# Antibody substitutions against a YcgL domain-containing protein

The site on this YcgL domain-containing protein from Pseudomonadales posed a problem of mixed chemistry. A cluster of acidic side chains lay near a nonpolar patch with lysines close by, so an antibody Fv had to accommodate both signs of charge while covering the surface between them. Every structure and binding outcome described here was predicted by computation, and none rests on an affinity measurement.

Target sequence: MSVKHLYIFFNDGQRMSLAFPTQKEDPLQAIRGLREQMNTPFISFEVDGDLLMIPRESIKYIQVCPAPSGLPELTIRGASLLE

Starting Fv: VH: EVQLVQSGAEVKKPGESLKISCKGSGYTFTKYIMHWVRQAPGQRLEWMGSIKVSTGRIAYNQKFKDRFVFSLDTSVSTAYLQISSLKAEDTAVYYCARDSAGALAYWGQGTTVTVSS VL: DIQMTQSPSSVSASVGDRVTITCSASQGIGGYFNWYQQKPGKAPKLLIYHADTLQSGVPSRFSGSGSGTDFTLTISSLQPEDFATYYCQYYRNMIATFGGGTKLEIK

The two are predicted to dock like this:
Amino acid sequence: MSVKHLYIFFNDGQRMSLAFPTQKEDPLQAIRGLREQMNTPFISFEVDGDLLMIPRESIKYIQVCPAPSGLPELTIRGASLLE
Amino acid sequence: EVQLVQSGAEVKKPGESLKISCKGSGYTFTKYIMHWVRQAPGQRLEWMGSIKVSTGRIAYNQKFKDRFVFSLDTSVSTAYLQISSLKAEDTAVYYCARDSAGALAYWGQGTTVTVSS
Amino acid sequence: DIQMTQSPSSVSASVGDRVTITCSASQGIGGYFNWYQQKPGKAPKLLIYHADTLQSGVPSRFSGSGSGTDFTLTISSLQPEDFATYYCQYYRNMIATFGGGTKLEIK
């Protein structure tokens, strides 16, 4: 199961949406790589041939769609949004 | 609704120039990449190049980097293709197309260009 | 520089047939691969992006598969409106290359 979409929500209310081909490698490995970047000052993406270096502190949260078949450790499961 | 509306058909003589417009509506014009695609009568689609609207950065198919110029007017959400020193072989339909999710999801209606007699 | 080779160049088929069209890249391109349909006098229409993902509004009888160098478009049960020319495309990082097209004709 591969990540198809990644949504980045910024603290200033802006959003970035990224799409990926299905032939990506192990999706859990990709999630771990993303989490490792959260320990650095910048999170980097190649988008349309450009390198985007996004300051970590500008990110409110990241939504990964669909959820990988193996969820990261310490994930609270089964939640539904109220109303 | 996303729409790309191109300027009308052109009949030109060899050696003349022309400028095709492609006006985008229904989306944020500066957020996407605009592509130009040519199709000569009865022939395959040819990718000519693209322009990233936010920066003006251009990628040309090497075949088209000589007489073909891409430009923008973001104040009217319009991309342009200028062809100079027209040749009979430039007779074709020219399309603009906007990217989405790694593909050309939206296309203009095409501009038919006829060069010569 | 990536070359896209489509085969066959034309196919004659009847309504209800299963049709398969192939496309090969000159080197590995992962899944940065799309399929388009074009009817005479009309602009191309996106069918499938990223090799296997169906564009919104495209009938489920269309499917795509492949990765790396070899890609396939399948129409599971041909309908009258499917007679058209089909183009494959590599697209990544502002750069695109179309295949030569496959004309699907009624017979």

Residues were numbered sequentially along each chain, without an antibody numbering scheme. Each variant was compared with the parent, meaning the best design at that point.

In the starting model, the heavy chain faced the target's acidic turn. Heavy-chain Lys52 and Arg57 formed salt bridges with target Asp50, while heavy-chain Ile33 and Asp99 lay beside target Asp48. The light chain covered target Ala19, Phe20 and Pro21 and made polar contacts with target Lys4, Thr22, Glu46 and Gly49.

## Heavy-chain R57H + A101V

Together, R57H + A101V were expected to hurt binding severely. In the parent, Arg57 in CDR-H2 paired with target Asp50 and hydrogen-bonded to the backbone of target Asp48, while Ala101 in CDR-H3 only grazed target Ala19. The variant could not be placed reliably on the target. Histidine is shorter than arginine and mostly neutral, so it may have surrendered both polar contacts, but the bulkier valine could also have contributed.

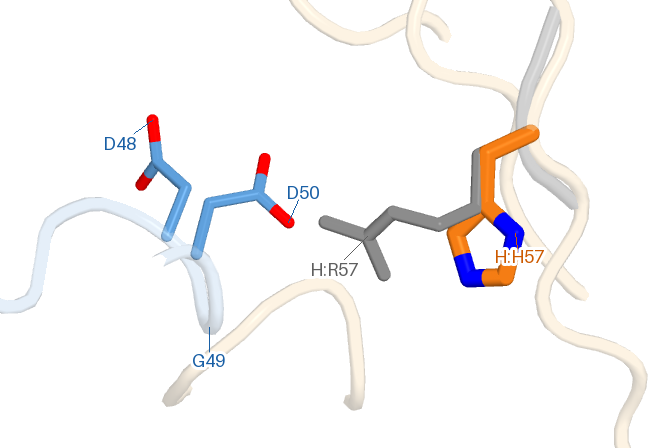
Heavy-chain R57H, laid onto the parent's pose near target Asp48, Gly49 and Asp50, with the old side chain in gray, the new one in orange and target residues in blue. In every panel, a dashed line is a polar contact in that particular model; a bond that most other predictions lack is treated as absent in the text.

## Heavy-chain K52R

K52R was expected to hurt. Lys52 in CDR-H2 had formed a salt bridge with target Asp50, and with arginine there the complex had no dependable arrangement. Because the positive charge was preserved, shape was the likelier cause: a broad guanidinium group may have fitted poorly where Arg57 already engaged the same carboxylate.

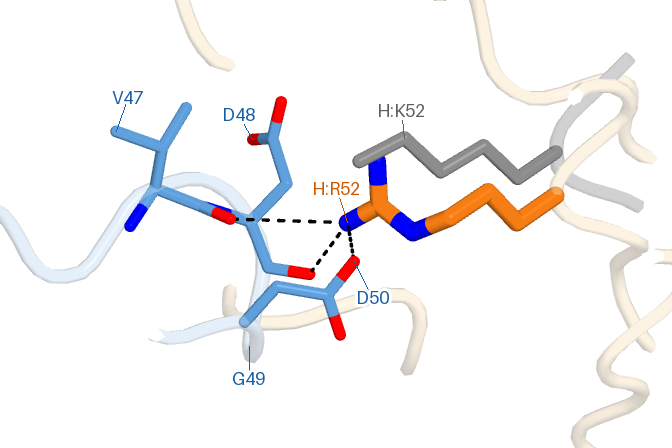
Heavy-chain K52R beside target Val47, Asp48, Gly49 and Asp50.

## Heavy-chain R57K

The prediction for R57K was that it would hurt greatly. Arg57 had reached both the target Asp50 side chain and the target Asp48 backbone, whereas the lysine variant gave no trustworthy binding geometry. Arginine spreads its hydrogen-bond donors over a wide plane, and lysine concentrates them at one tip. Positive charge alone therefore seemed insufficient to span these partners.

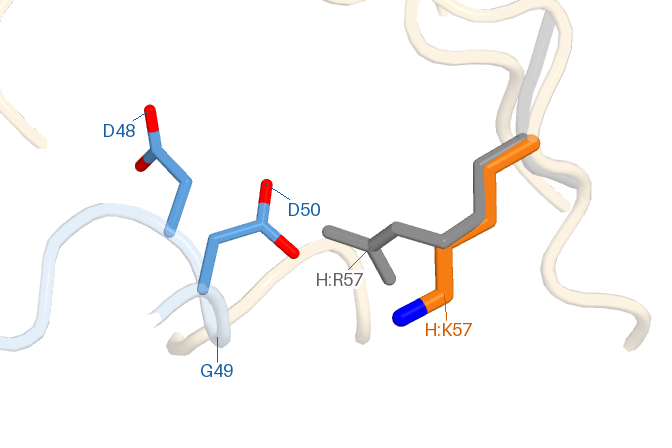
Heavy-chain R57K, overlaid on the parent's pose by target Asp48, Gly49 and Asp50.

## Light-chain G31A + N93Y

Combining G31A + N93Y was expected to hurt markedly. Gly31 in CDR-L1 had brushed target Pro21. Asn93 in CDR-L3 had rested against target Asp48 and Gly49, with a hydrogen bond to the Gly49 backbone. The variant's placement was uncertain. A tyrosine ring would struggle to reproduce a small amide's close approach to the turn, and alanine may have restricted CDR-L1, but the two effects could not be separated.

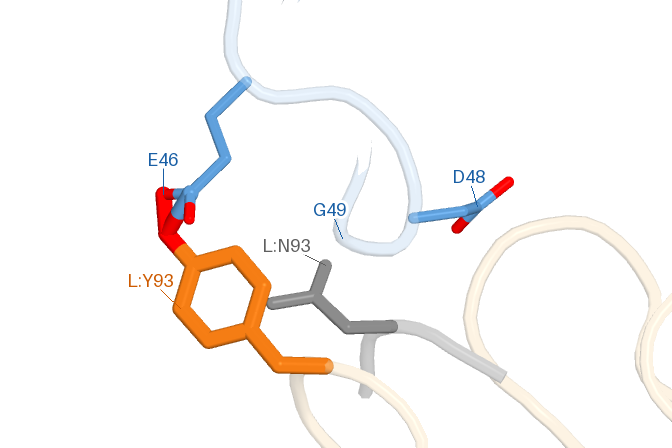
Light-chain N93Y near target Glu46, Asp48 and Gly49.

## Light-chain G31N

On its own, G31N was expected to hurt badly. The glycine's slight contact with target Pro21 hardly explained so large an effect, and no reliable complex emerged to show what asparagine did. Glycine may have mattered through the room it left or the backbone conformations it allowed.

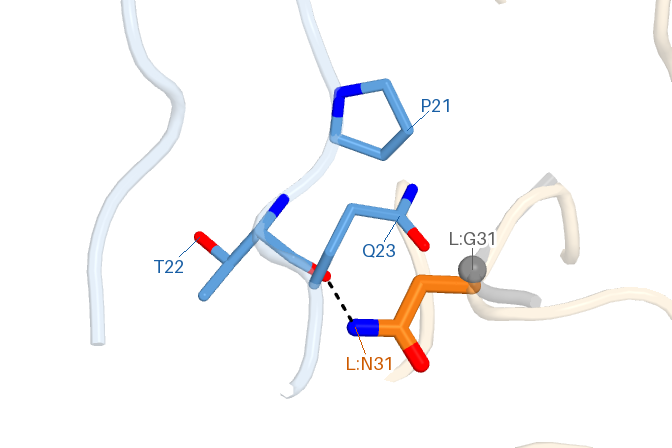
Light-chain G31N next to target Pro21, Thr22 and Gln23.

## Light-chain Y32Q + A51S

Y32Q + A51S was a pairing expected to hurt. Tyr32 in CDR-L1 had lain against target Pro21, whereas Ala51 in CDR-L2 had no consistent target contact. The variant did not settle convincingly on the site. Aromatic rings pack well against proline, so a flexible, polar glutamine was a plausible liability, although an indirect effect of serine could not be excluded.

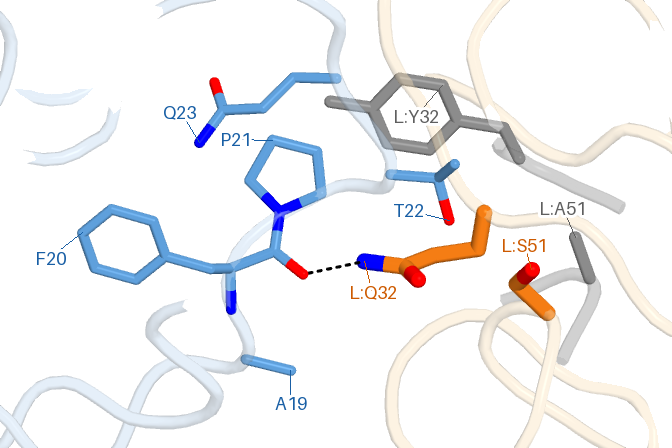
Light-chain Y32Q + A51S with the target segment from Ala19 to Gln23.

## Light-chain G31S + D52H

With G31S + D52H, the change was expected to hurt substantially. Gly31 had skimmed target Pro21, and Asp52 in CDR-L2 had hydrogen-bonded to target Thr22. New contacts could not be assigned with confidence. The variant both replaced the glycine and removed a negative charge from a loop facing target Lys4, and either change might have accounted for the result.

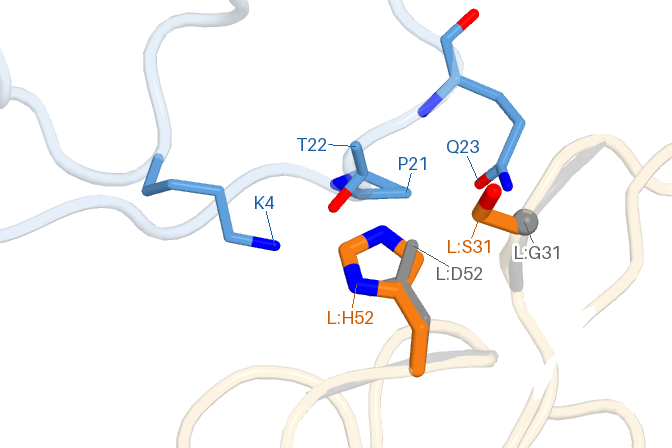
Light-chain G31S + D52H, superposed on the parent's pose near target Lys4, Pro21, Thr22 and Gln23.

## Light-chain Y32L + R92S

Y32L + R92S was expected to hurt by a wide margin. In the parent, Tyr32 covered target Pro21 and Arg92 in CDR-L3 formed a salt bridge with target Glu46. No dependable model of the variant complex was obtained. Leucine remained hydrophobic but lacked a flat ring, and serine had neither the charge nor the reach of arginine. Their individual costs remained unknown.

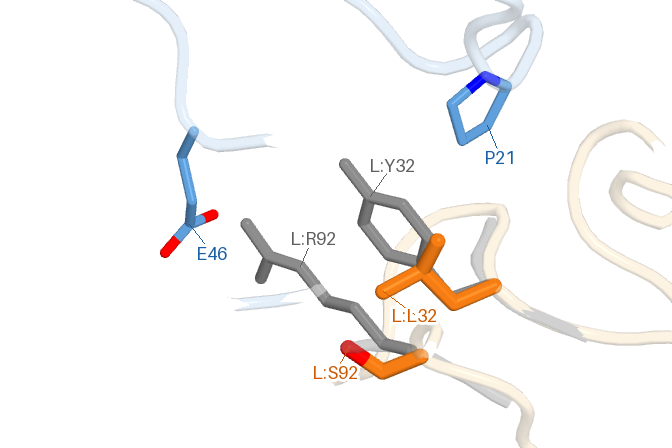
Light-chain Y32L + R92S with target Pro21 and Glu46.

## Heavy-chain S54I + D99N

S54I + D99N was expected to help, and the variant became the parent. Position 54 in CDR-H2 had no stable target contact as either serine or isoleucine. In CDR-H3, Asp99 had placed a negative charge near target Asp48, whereas neutral Asn99 touched that residue lightly. Heavy-chain Lys52 gained packing against target Asp50, although heavy-chain Arg57 lost its backbone hydrogen bond in this model. Relief of charge repulsion was the most plausible explanation, but neither substitution was tested alone.

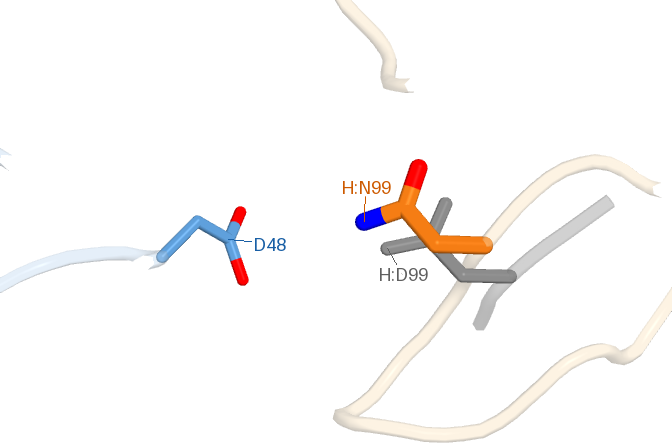
Heavy-chain D99N beside target Asp48.

## Heavy-chain N99Q

Lengthening the amide through N99Q was expected to help. Where Asn99 had made only marginal contact with target Asp48, Gln99 formed a hydrogen bond, and light-chain Tyr91 gained one to the same residue. The extra methylene probably brought a neutral donor within reach of the aspartate. Gln99 was carried forward together with Ile54.

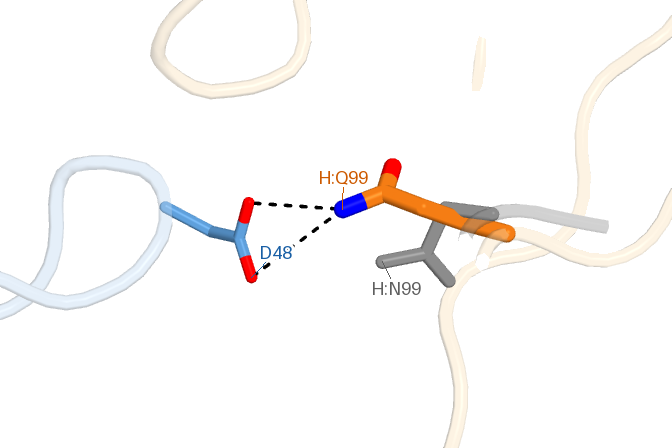
Heavy-chain N99Q beside target Asp48.

## Heavy-chain I33R

I33R was expected to hurt considerably. Ile33 in CDR-H1 had packed against target Asp48, and the arginine variant lacked a credible bound arrangement. Although a cation might seem suited to an acidic turn, heavy-chain Lys52 and Arg57 were already there. A further long, charged side chain may have crowded them while removing a compact packing surface.

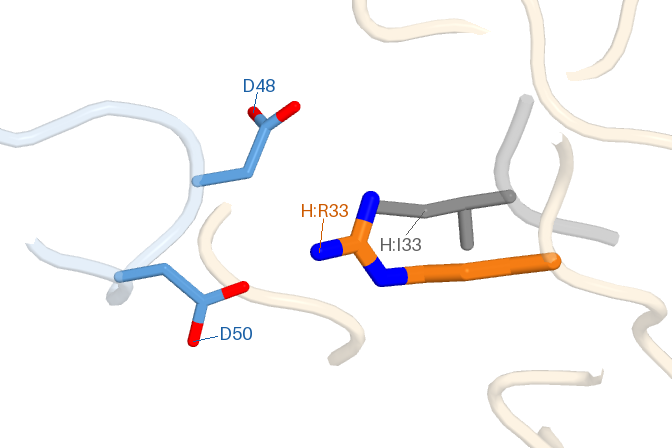
Heavy-chain I33R near target Asp48 and Asp50.

## Light-chain Y91W

Enlarging the ring with Y91W was expected to hurt sharply. Tyr91 in CDR-L3 had hydrogen-bonded to target Asp48, whereas Trp91 lay against target Pro21. Heavy-chain Lys52 gained a hydrogen bond to the target Val47 backbone, and light-chain Ser67, a framework residue, lost the contact it had made with target Lys24 in the parent. The new contacts apparently did not compensate for losing a well-positioned hydroxyl group.

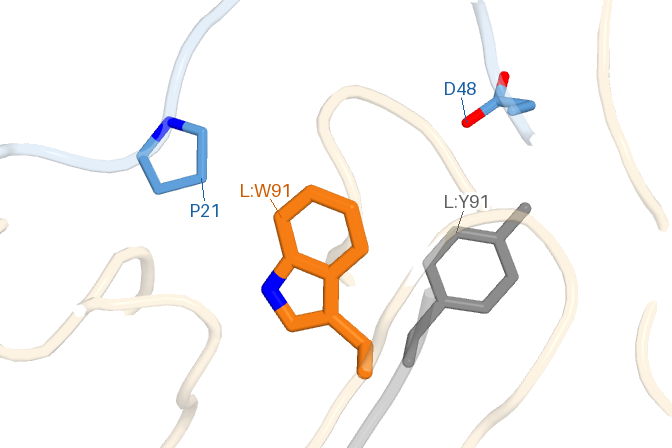
Light-chain Y91W with target Pro21 and Asp48.

## Light-chain G31R

G31R, in turn, was expected to hurt. Gly31 had only grazed target Pro21, while Arg31 packed against target Thr22, and light-chain Ser67 lost contact with target Lys24. The side chain may have shifted this edge of the interface. Bulk alone could not explain the results at position 31, since the smaller asparagine had fared worse against its own parent. A need for glycine's backbone freedom was consistent with every variant there.

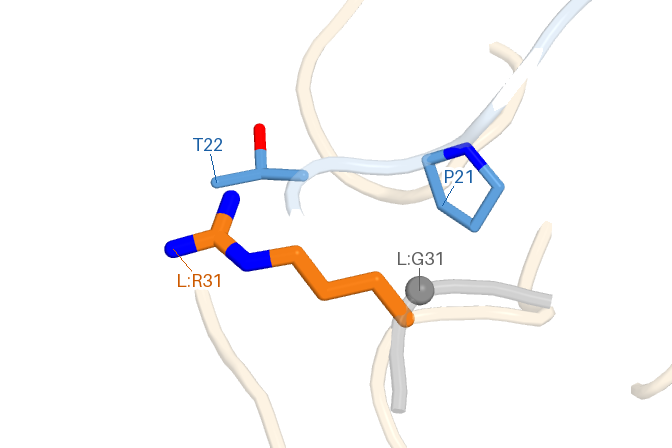
Light-chain G31R next to target Pro21 and Thr22.

## Heavy-chain R57D

Reversing the charge with R57D was expected to hurt heavily. In this parent, Arg57 again made both its salt bridge to target Asp50 and its hydrogen bond to the target Asp48 backbone. Asp57 maintained no target contact. Heavy-chain Lys52 took up a bond to that backbone, but light-chain Tyr91 lost its bond to Asp48. A short, negative side chain was presumably ill suited to the acidic turn, and the results with histidine and lysine also fitted a specific need for arginine.

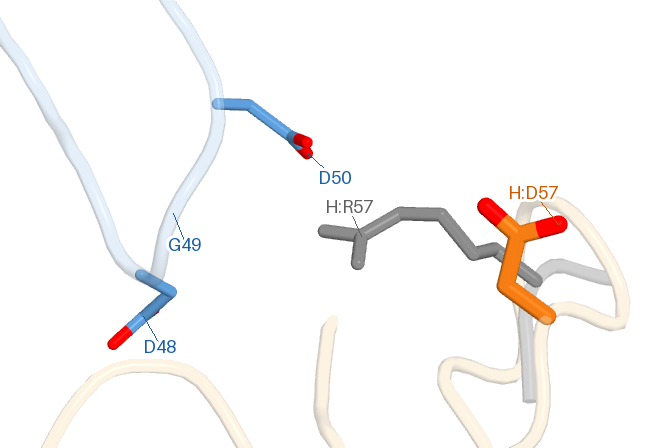
Heavy-chain R57D near target Asp48, Gly49 and Asp50.

## Light-chain T53D

T53D was expected to help and was retained in the new parent. Thr53 in CDR-L2 had hydrogen-bonded to target Lys4, and Asp53 formed a salt bridge with it. Neighboring light-chain Asp52 gave up the salt bridge it had made to that lysine in the preceding parent. The ion pair had thus moved along the loop, suggesting that position 53 presented a carboxylate at a better distance or angle.

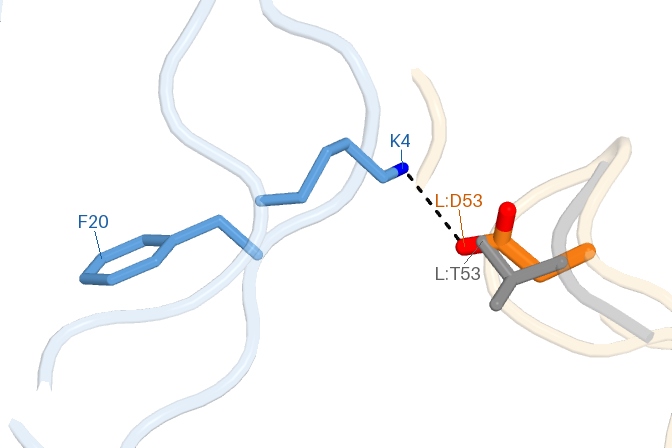
Light-chain T53D with target Lys4 and Phe20.

## Light-chain Y91N

Shortening the side chain through Y91N was expected to hurt. Tyr91 had hydrogen-bonded to target Asp48, but Asn91 held no lasting target contact. Heavy-chain Lys52 gained a bond to the target Val47 backbone and packing against target Asp50, without offsetting the loss. Asparagine can donate hydrogen bonds but was probably too short. As with tryptophan, the result pointed to the placement of tyrosine's hydroxyl.

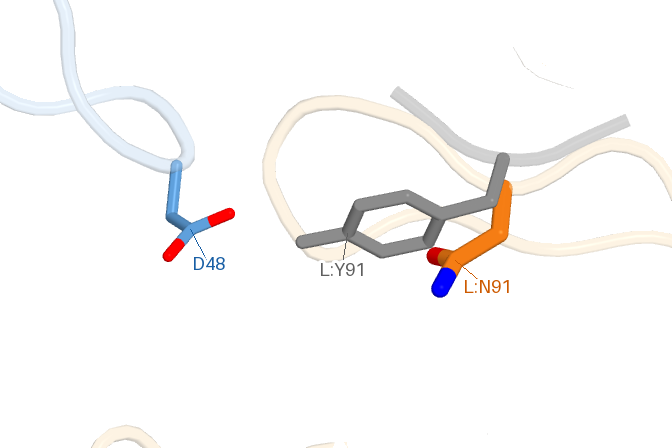
Light-chain Y91N with target Asp48.

## The resulting design

The best design carried heavy-chain S54I + D99Q and light-chain T53D. It was predicted to bind far better than the starting Fv, although confidence in its modelled interface was only moderate.

Final Fv: VH: EVQLVQSGAEVKKPGESLKISCKGSGYTFTKYIMHWVRQAPGQRLEWMGSIKVITGRIAYNQKFKDRFVFSLDTSVSTAYLQISSLKAEDTAVYYCARQSAGALAYWGQGTTVTVSS VL: DIQMTQSPSSVSASVGDRVTITCSASQGIGGYFNWYQQKPGKAPKLLIYHADDLQSGVPSRFSGSGSGTDFTLTISSLQPEDFATYYCQYYRNMIATFGGGTKLEIK

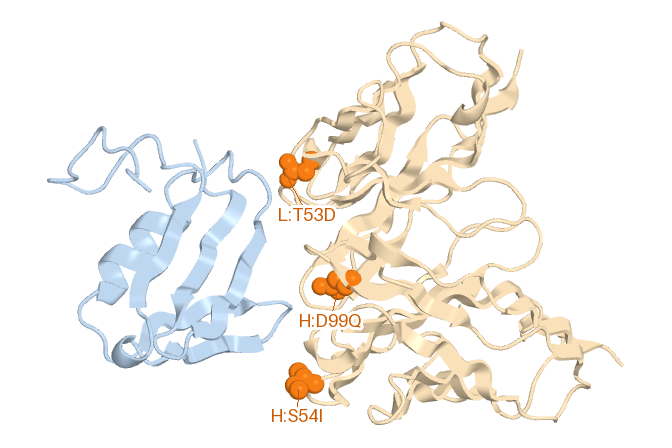
The whole final complex, with the target in pale blue, the binder in pale orange and side chains that differ from the start as orange spheres.

## What the predictions favored at this site

At the acidic turn, the predictions favored precisely placed partners. Target Asp50 was best served by heavy-chain Lys52 and Arg57, and neither tolerated a swap for the other basic residue. Target Asp48 favored neutral donors of sufficient reach, heavy-chain Gln99 and light-chain Tyr91, with heavy-chain Ile33 for packing. Light-chain Arg92 paired with target Glu46 and light-chain Asn93 bonded to the target Gly49 backbone, though both were changed only in combinations.

Around target Pro21, the preferred design kept the rings of light-chain Tyr32 and His50, the latter never varied, and glycine at light-chain position 31. Target Lys4 favored an acidic partner at light-chain position 53. Heavy-chain Ile54 had no demonstrated role of its own.

The predictions argued against negative charge facing the acidic turn, arginine at heavy-chain position 33, replacement of light-chain Gly31, and trading the hydrogen bond of light-chain Tyr91 for extra bulk or a shorter polar group.